Student: A leucine on one of the target's helices sits among phenylalanines from the starting antibody Fv. The target is a bacterial HicB family antitoxin, from a type II toxin-antitoxin system.

Target sequence: MKESALYAKIVEWSEEDQCFVGSAPGLVYGGCHGLDEKEVFDKLCQIVDEIIQLYHQEGKSLPPPTAGRDLANSLQQIA

Starting design: VH: QVQLQESGAGLVKPSETLSLTCGVAGGINRNKNWSWIRQPPGKGLEWIGEIIQFVFTFYNPSLKSRVTISVDTSKSQFSLKLSSVTAADTAVYYCARARIPSFRSSSFAYWGQGTLVTVSS VL: DIQMTQSPSILSASVGDRVTITCRASQSISNYLAWYQQKPGKAPTLVIYDAYRLQSGVPSRFSGTESGTEFTLTISSLQPDDFATYYCQQSYKRPATFGQGTKLEIK

Tutor: The structures and binding effects here are all computed, and only experiments could confirm them. HC and LC mark the binder's heavy and light chains, numbered sequentially rather than by an antibody scheme. Each trial is compared with the working design, the best so far.

Student: HC Phe56 rests against that leucine, target Leu54, along with Ile51, Tyr55 and Glu58. What does HC F56N do?

Tutor: It is predicted to be damaging, so Phe stays. Asparagine only grazes target Leu27, and HC Phe103 loses contact with target Glu50, although the HC Pro101 backbone gains a hydrogen bond to target His33. A small polar amide probably cannot cover this largely nonpolar helix face.

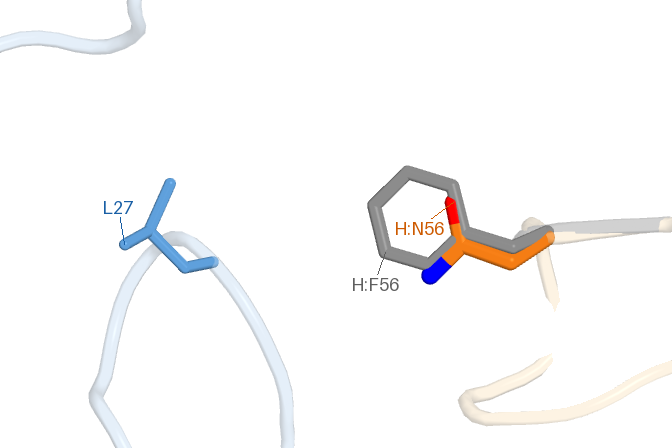
HC F56N near target Leu27, with the old binder overlaid on the new pose, the old side chain gray, the new one orange and target residues blue. These views use one predicted model apiece and draw its polar contacts as dashes; some don't hold up in repeat predictions, and the text doesn't count them.

Student: HC Arg30 has no lasting contact with the target. What about R30S?

Tutor: The change is predicted to be harmless, but brings no gain and is not kept. Serine makes no lasting contact either, which may be why the swap matters little.

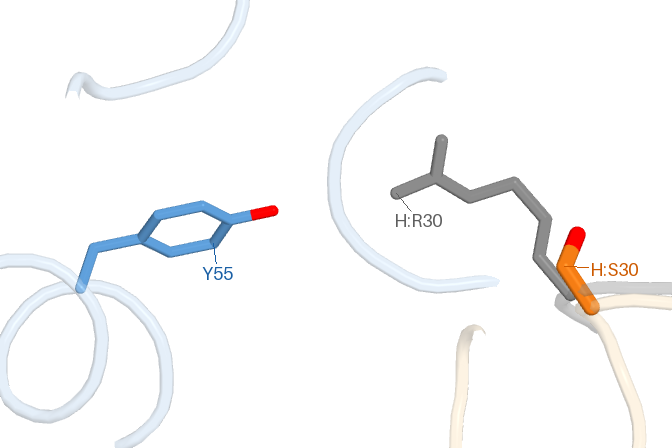
HC R30S, shown with target Tyr55.

Student: HC Ser102 forms a backbone-to-backbone hydrogen bond with target Gly30. How does S102G fare?

Tutor: The modelled interface holds level, and the working design keeps Ser. Glycine makes the same bond, which needs no side chain, so the serine hydroxyl seems to add little.

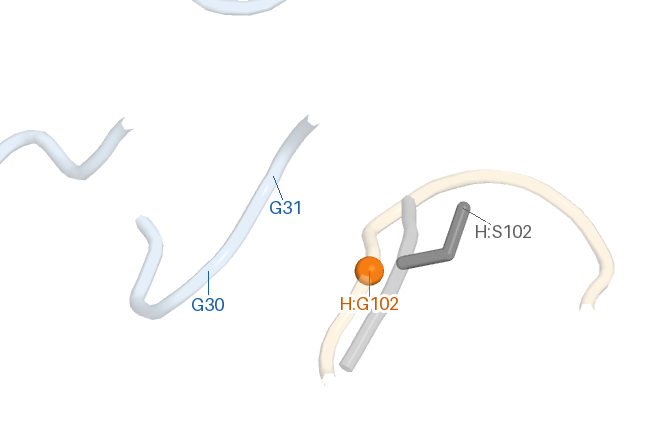
HC S102G beside target Gly30 and Gly31.

Student: What if HC F56V replaces the ring on the helix with valine?

Tutor: The modelled interface deteriorates, and the change is dropped. Valine finds no stable contact, and HC Phe103 again loses target Glu50. Though nonpolar, valine is probably too short to reach the helix.

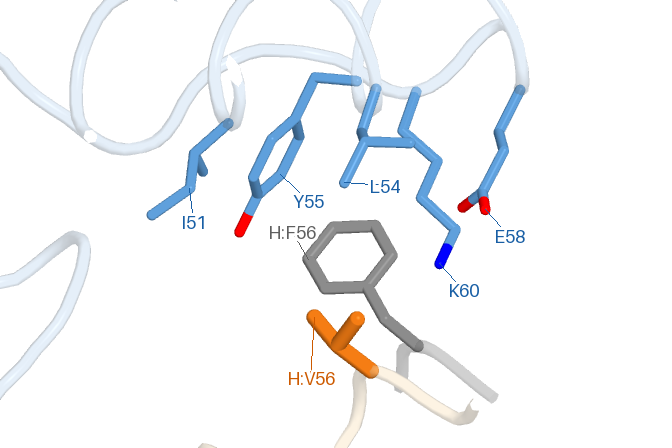
HC F56V with target Ile51, Leu54, Tyr55, Glu58 and Lys60.

Student: And HC F56L, at the same patch?

Tutor: That is expected to reduce affinity, so Phe remains. Leucine reaches target Leu54 but none of the ring's other partners. It apparently lacks the breadth to span neighbouring helical turns.

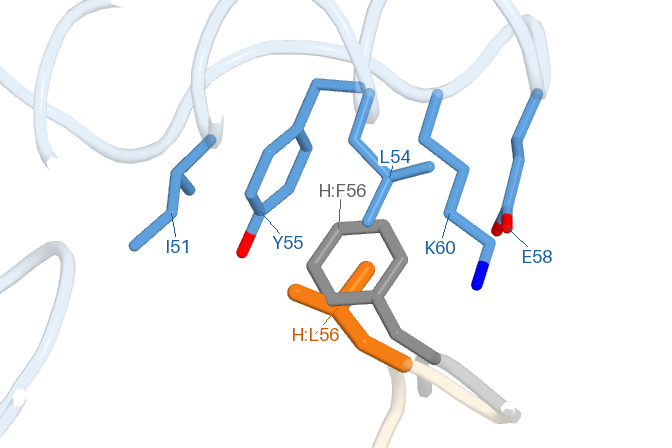
HC F56L with target Ile51, Leu54, Tyr55, Glu58 and Lys60.

Student: HC S102D puts an acid where serine bonds through its backbone to target Gly30. What follows?

Tutor: It is predicted to be advantageous and enters the working design. Aspartate keeps the backbone bond, and both lies against and hydrogen-bonds to target His33, while HC Phe103 loses target Glu50. Since glycine and serine perform alike, the gain plausibly comes from giving the histidine ring a carboxylate partner.

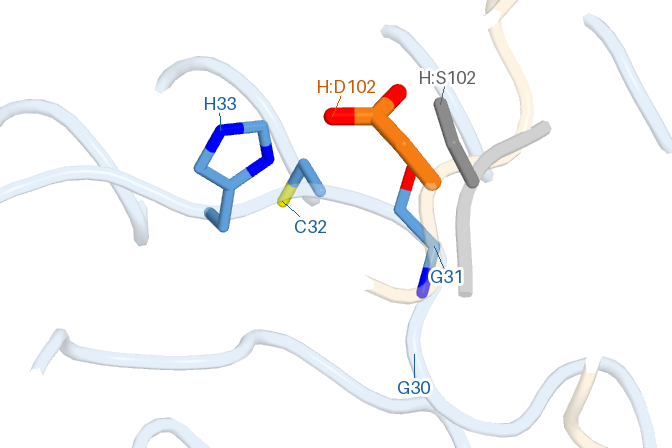
HC S102D beside target Gly30, Gly31, Cys32 and His33.

Student: HC Lys32 forms a salt bridge with target Glu16. What happens with K32Y?

Tutor: The modelled interface improves, and Tyr is carried forward. It hydrogen-bonds to target Glu16 and Asp17 and rests against the latter. Contacts also appear between HC Arg30 and target Tyr29, HC Val55 and target Lys60, and HC Phe56 and target Glu58. A ring tipped with a hydroxyl may fit this acidic loop more closely than a flexible positive charge does.

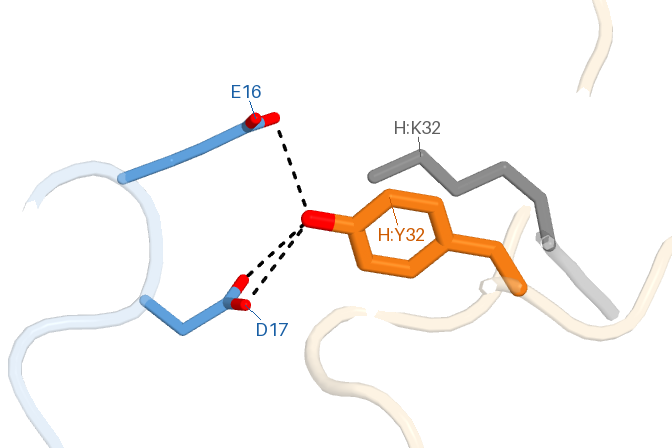
HC K32Y with target Glu16 and Asp17.

Student: HC Phe58 leans on target Leu54. How does F58Q compare?

Tutor: It is predicted to be harmful and is set aside. Glutamine trades the leucine contact for a hydrogen bond to target Glu58. Other contacts shift both ways: HC Val55 gains target Tyr55, for instance, while HC Gln53 loses target Val28. The new bond, which competes with water, probably cannot repay the lost nonpolar contact.

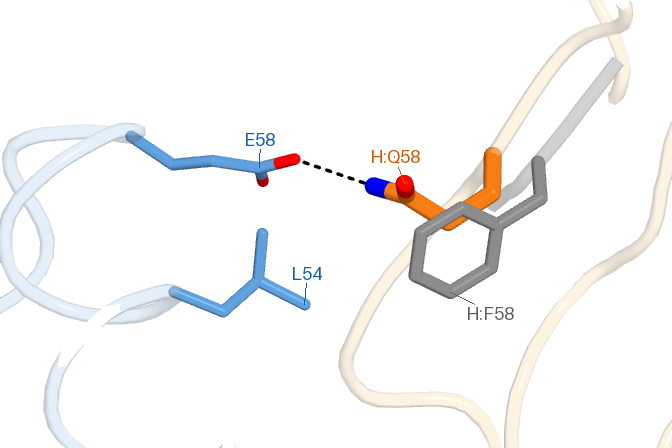
HC F58Q with target Leu54 and Glu58.

Student: HC Asn31 now only brushes target Tyr29 and Gly30. What does N31V do?

Tutor: It is predicted to be tolerated, without benefit, so Asn stays. Valine brushes the same residues, and the HC Pro101 backbone loses its bond to target His33. Such glancing contact may discriminate little between side chains.

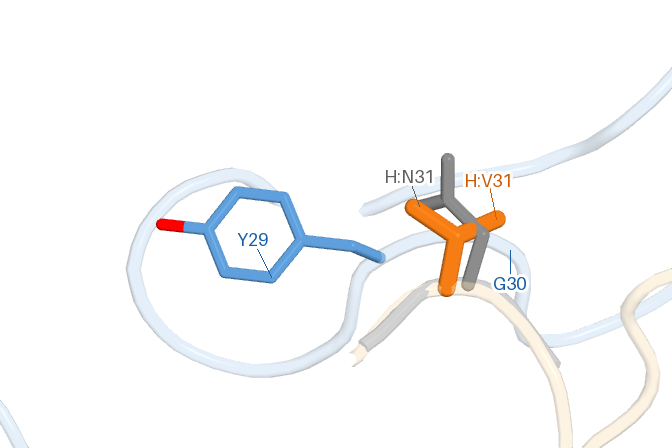
HC N31V near target Tyr29 and Gly30.

Student: HC Phe56 now touches target Lys60 as well as the helix. What about F56S?

Tutor: Serine is expected to reduce affinity and is not adopted. It just skims target Leu54. HC Asp102 gains target Cys32, but other contacts go, including HC Val55 with target Lys60. Such a small side chain likely leaves the patch uncovered.

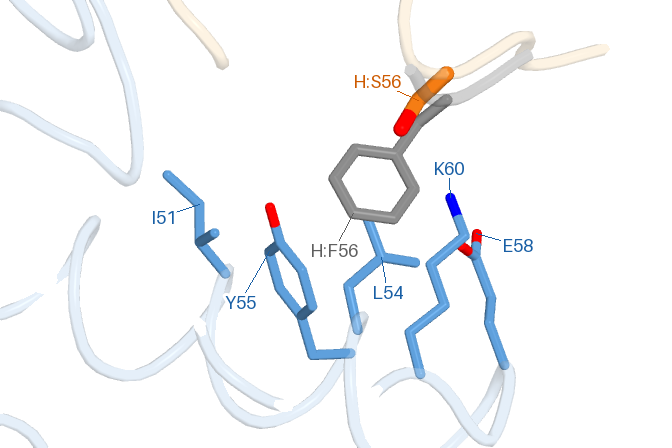
HC F56S with target Ile51, Leu54, Tyr55, Glu58 and Lys60.

Student: HC Arg104 lies along target Ile47 and forms a salt bridge with target Glu50. And R104K?

Tutor: Predicted affinity is about the same, and Arg is retained. Lysine preserves both interactions, suggesting that a long chain with a positive tip is sufficient.

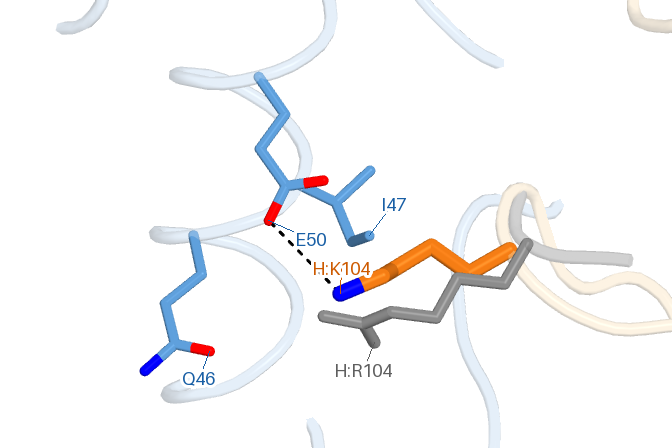
HC R104K with target Gln46, Ile47 and Glu50.

Student: HC F56I puts isoleucine where the ring meets the helix and target Lys60. What is the result?

Tutor: The change is predicted to be damaging, so Phe stays. Isoleucine holds no consistent contact, HC Val55 loses target Lys60, and HC Pro101 loses its bond to target His33. As with valine and leucine, being hydrophobic seems insufficient without the ring's reach and flat face.

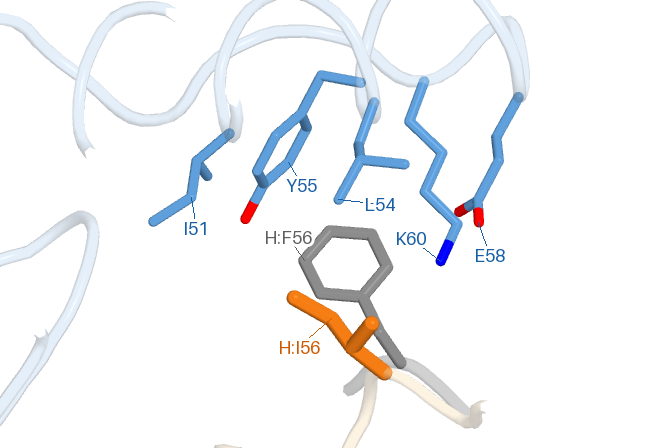
HC F56I with target Ile51, Leu54, Tyr55, Glu58 and Lys60.

Student: What does HC N31D do, where asparagine lightly touches target Tyr29 and Gly30?

Tutor: It is predicted to be harmless but no better, leaving the working design as it is. Aspartate touches them just as lightly, while LC Arg53 gains a hydrogen bond to the backbone of target Asp17. The added charge appears to find no partner.

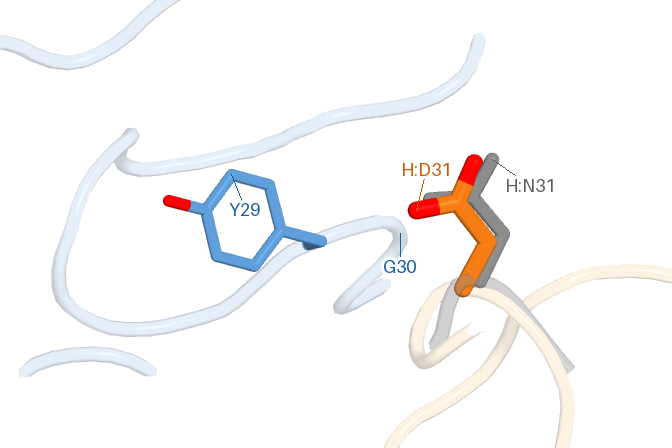
HC N31D near target Tyr29 and Gly30.

Student: HC Ser107 makes no stable contact with the target. How does S107D fare?

Tutor: It is expected to enhance affinity and joins the working design. Aspartate makes no stable contact either. HC Asn31 gains a hydrogen bond to the backbone of target Gly30, yet HC Arg99 loses its salt bridge with target Asp17, and HC Asp102 and LC Asp50 lose their hydrogen bonds to target His33. These contacts do not explain the gain, though an effect on loop shape is possible.

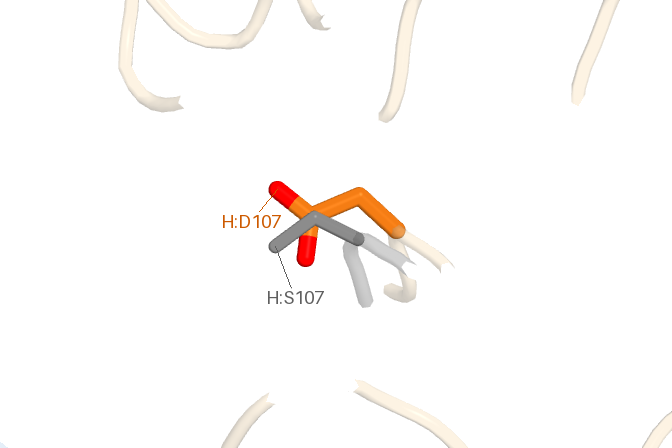
HC S107D, with no target residue close enough to be drawn.

Student: HC Phe58 now only grazes target Leu54. What about F58M?

Tutor: The modelled interface deteriorates sharply, and Phe is kept. Methionine has no lasting target contact. HC Asn31 and Tyr32 lose their bonds to target Gly30 and Glu16 respectively, and HC Gln53 loses target Val28, although HC Val55 and Asp102 gain hydrogen bonds. With glutamine also unfavorable, the ring may brace the surrounding loops beyond what its light contact suggests.

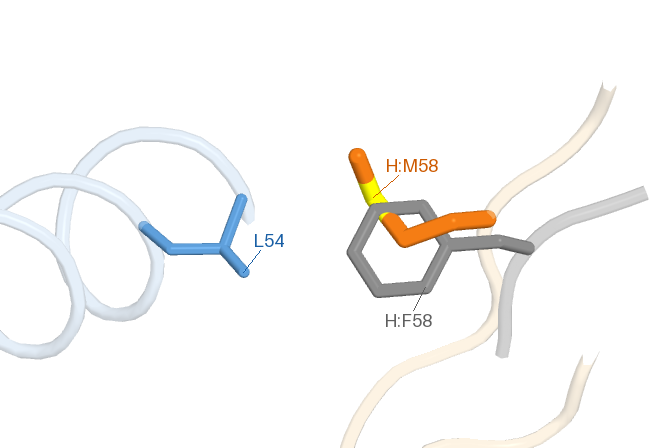
HC F58M with target Leu54.

Student: Which design comes out best overall?

Tutor: The one carrying HC S102D, K32Y and S107D. It is predicted to be far better than the start, and its interface is modelled with confidence.

Its sequence: VH: QVQLQESGAGLVKPSETLSLTCGVAGGINRNYNWSWIRQPPGKGLEWIGEIIQFVFTFYNPSLKSRVTISVDTSKSQFSLKLSSVTAADTAVYYCARARIPDFRSSDFAYWGQGTLVTVSS VL: DIQMTQSPSILSASVGDRVTITCRASQSISNYLAWYQQKPGKAPTLVIYDAYRLQSGVPSRFSGTESGTEFTLTISSLQPDDFATYYCQQSYKRPATFGQGTKLEIK

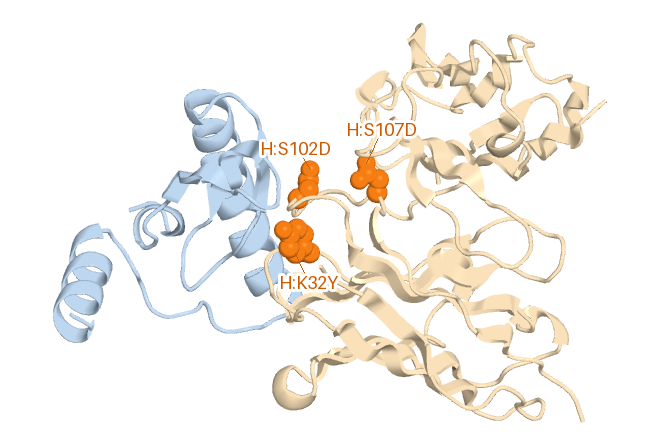
The whole final complex, with the target pale blue, the binder pale orange and the side chains that differ from the start as orange spheres.

Student: So what does this target want from a binder?

Tutor: At the helix around target Leu54, the predictions favor phenylalanine at HC 56 and HC 58. They disfavor smaller aliphatic or polar residues at the former, and glutamine or methionine at the latter. Nearby, HC 104 can be Arg or Lys, pairing with target Glu50. At the acidic loop of target Glu16 and Asp17, they prefer tyrosine to lysine at HC 32.

HC Ile100 through Phe103 lie along target Gly30 to His33, held partly by backbone hydrogen bonds, with HC Phe103 also reaching the helix. Only HC 102 is varied in that stretch, and aspartate is favored there, next to the histidine. Aspartate is also favored at HC 107, for unclear reasons, while HC 30 and HC 31 accept the changes tried without predicted gain.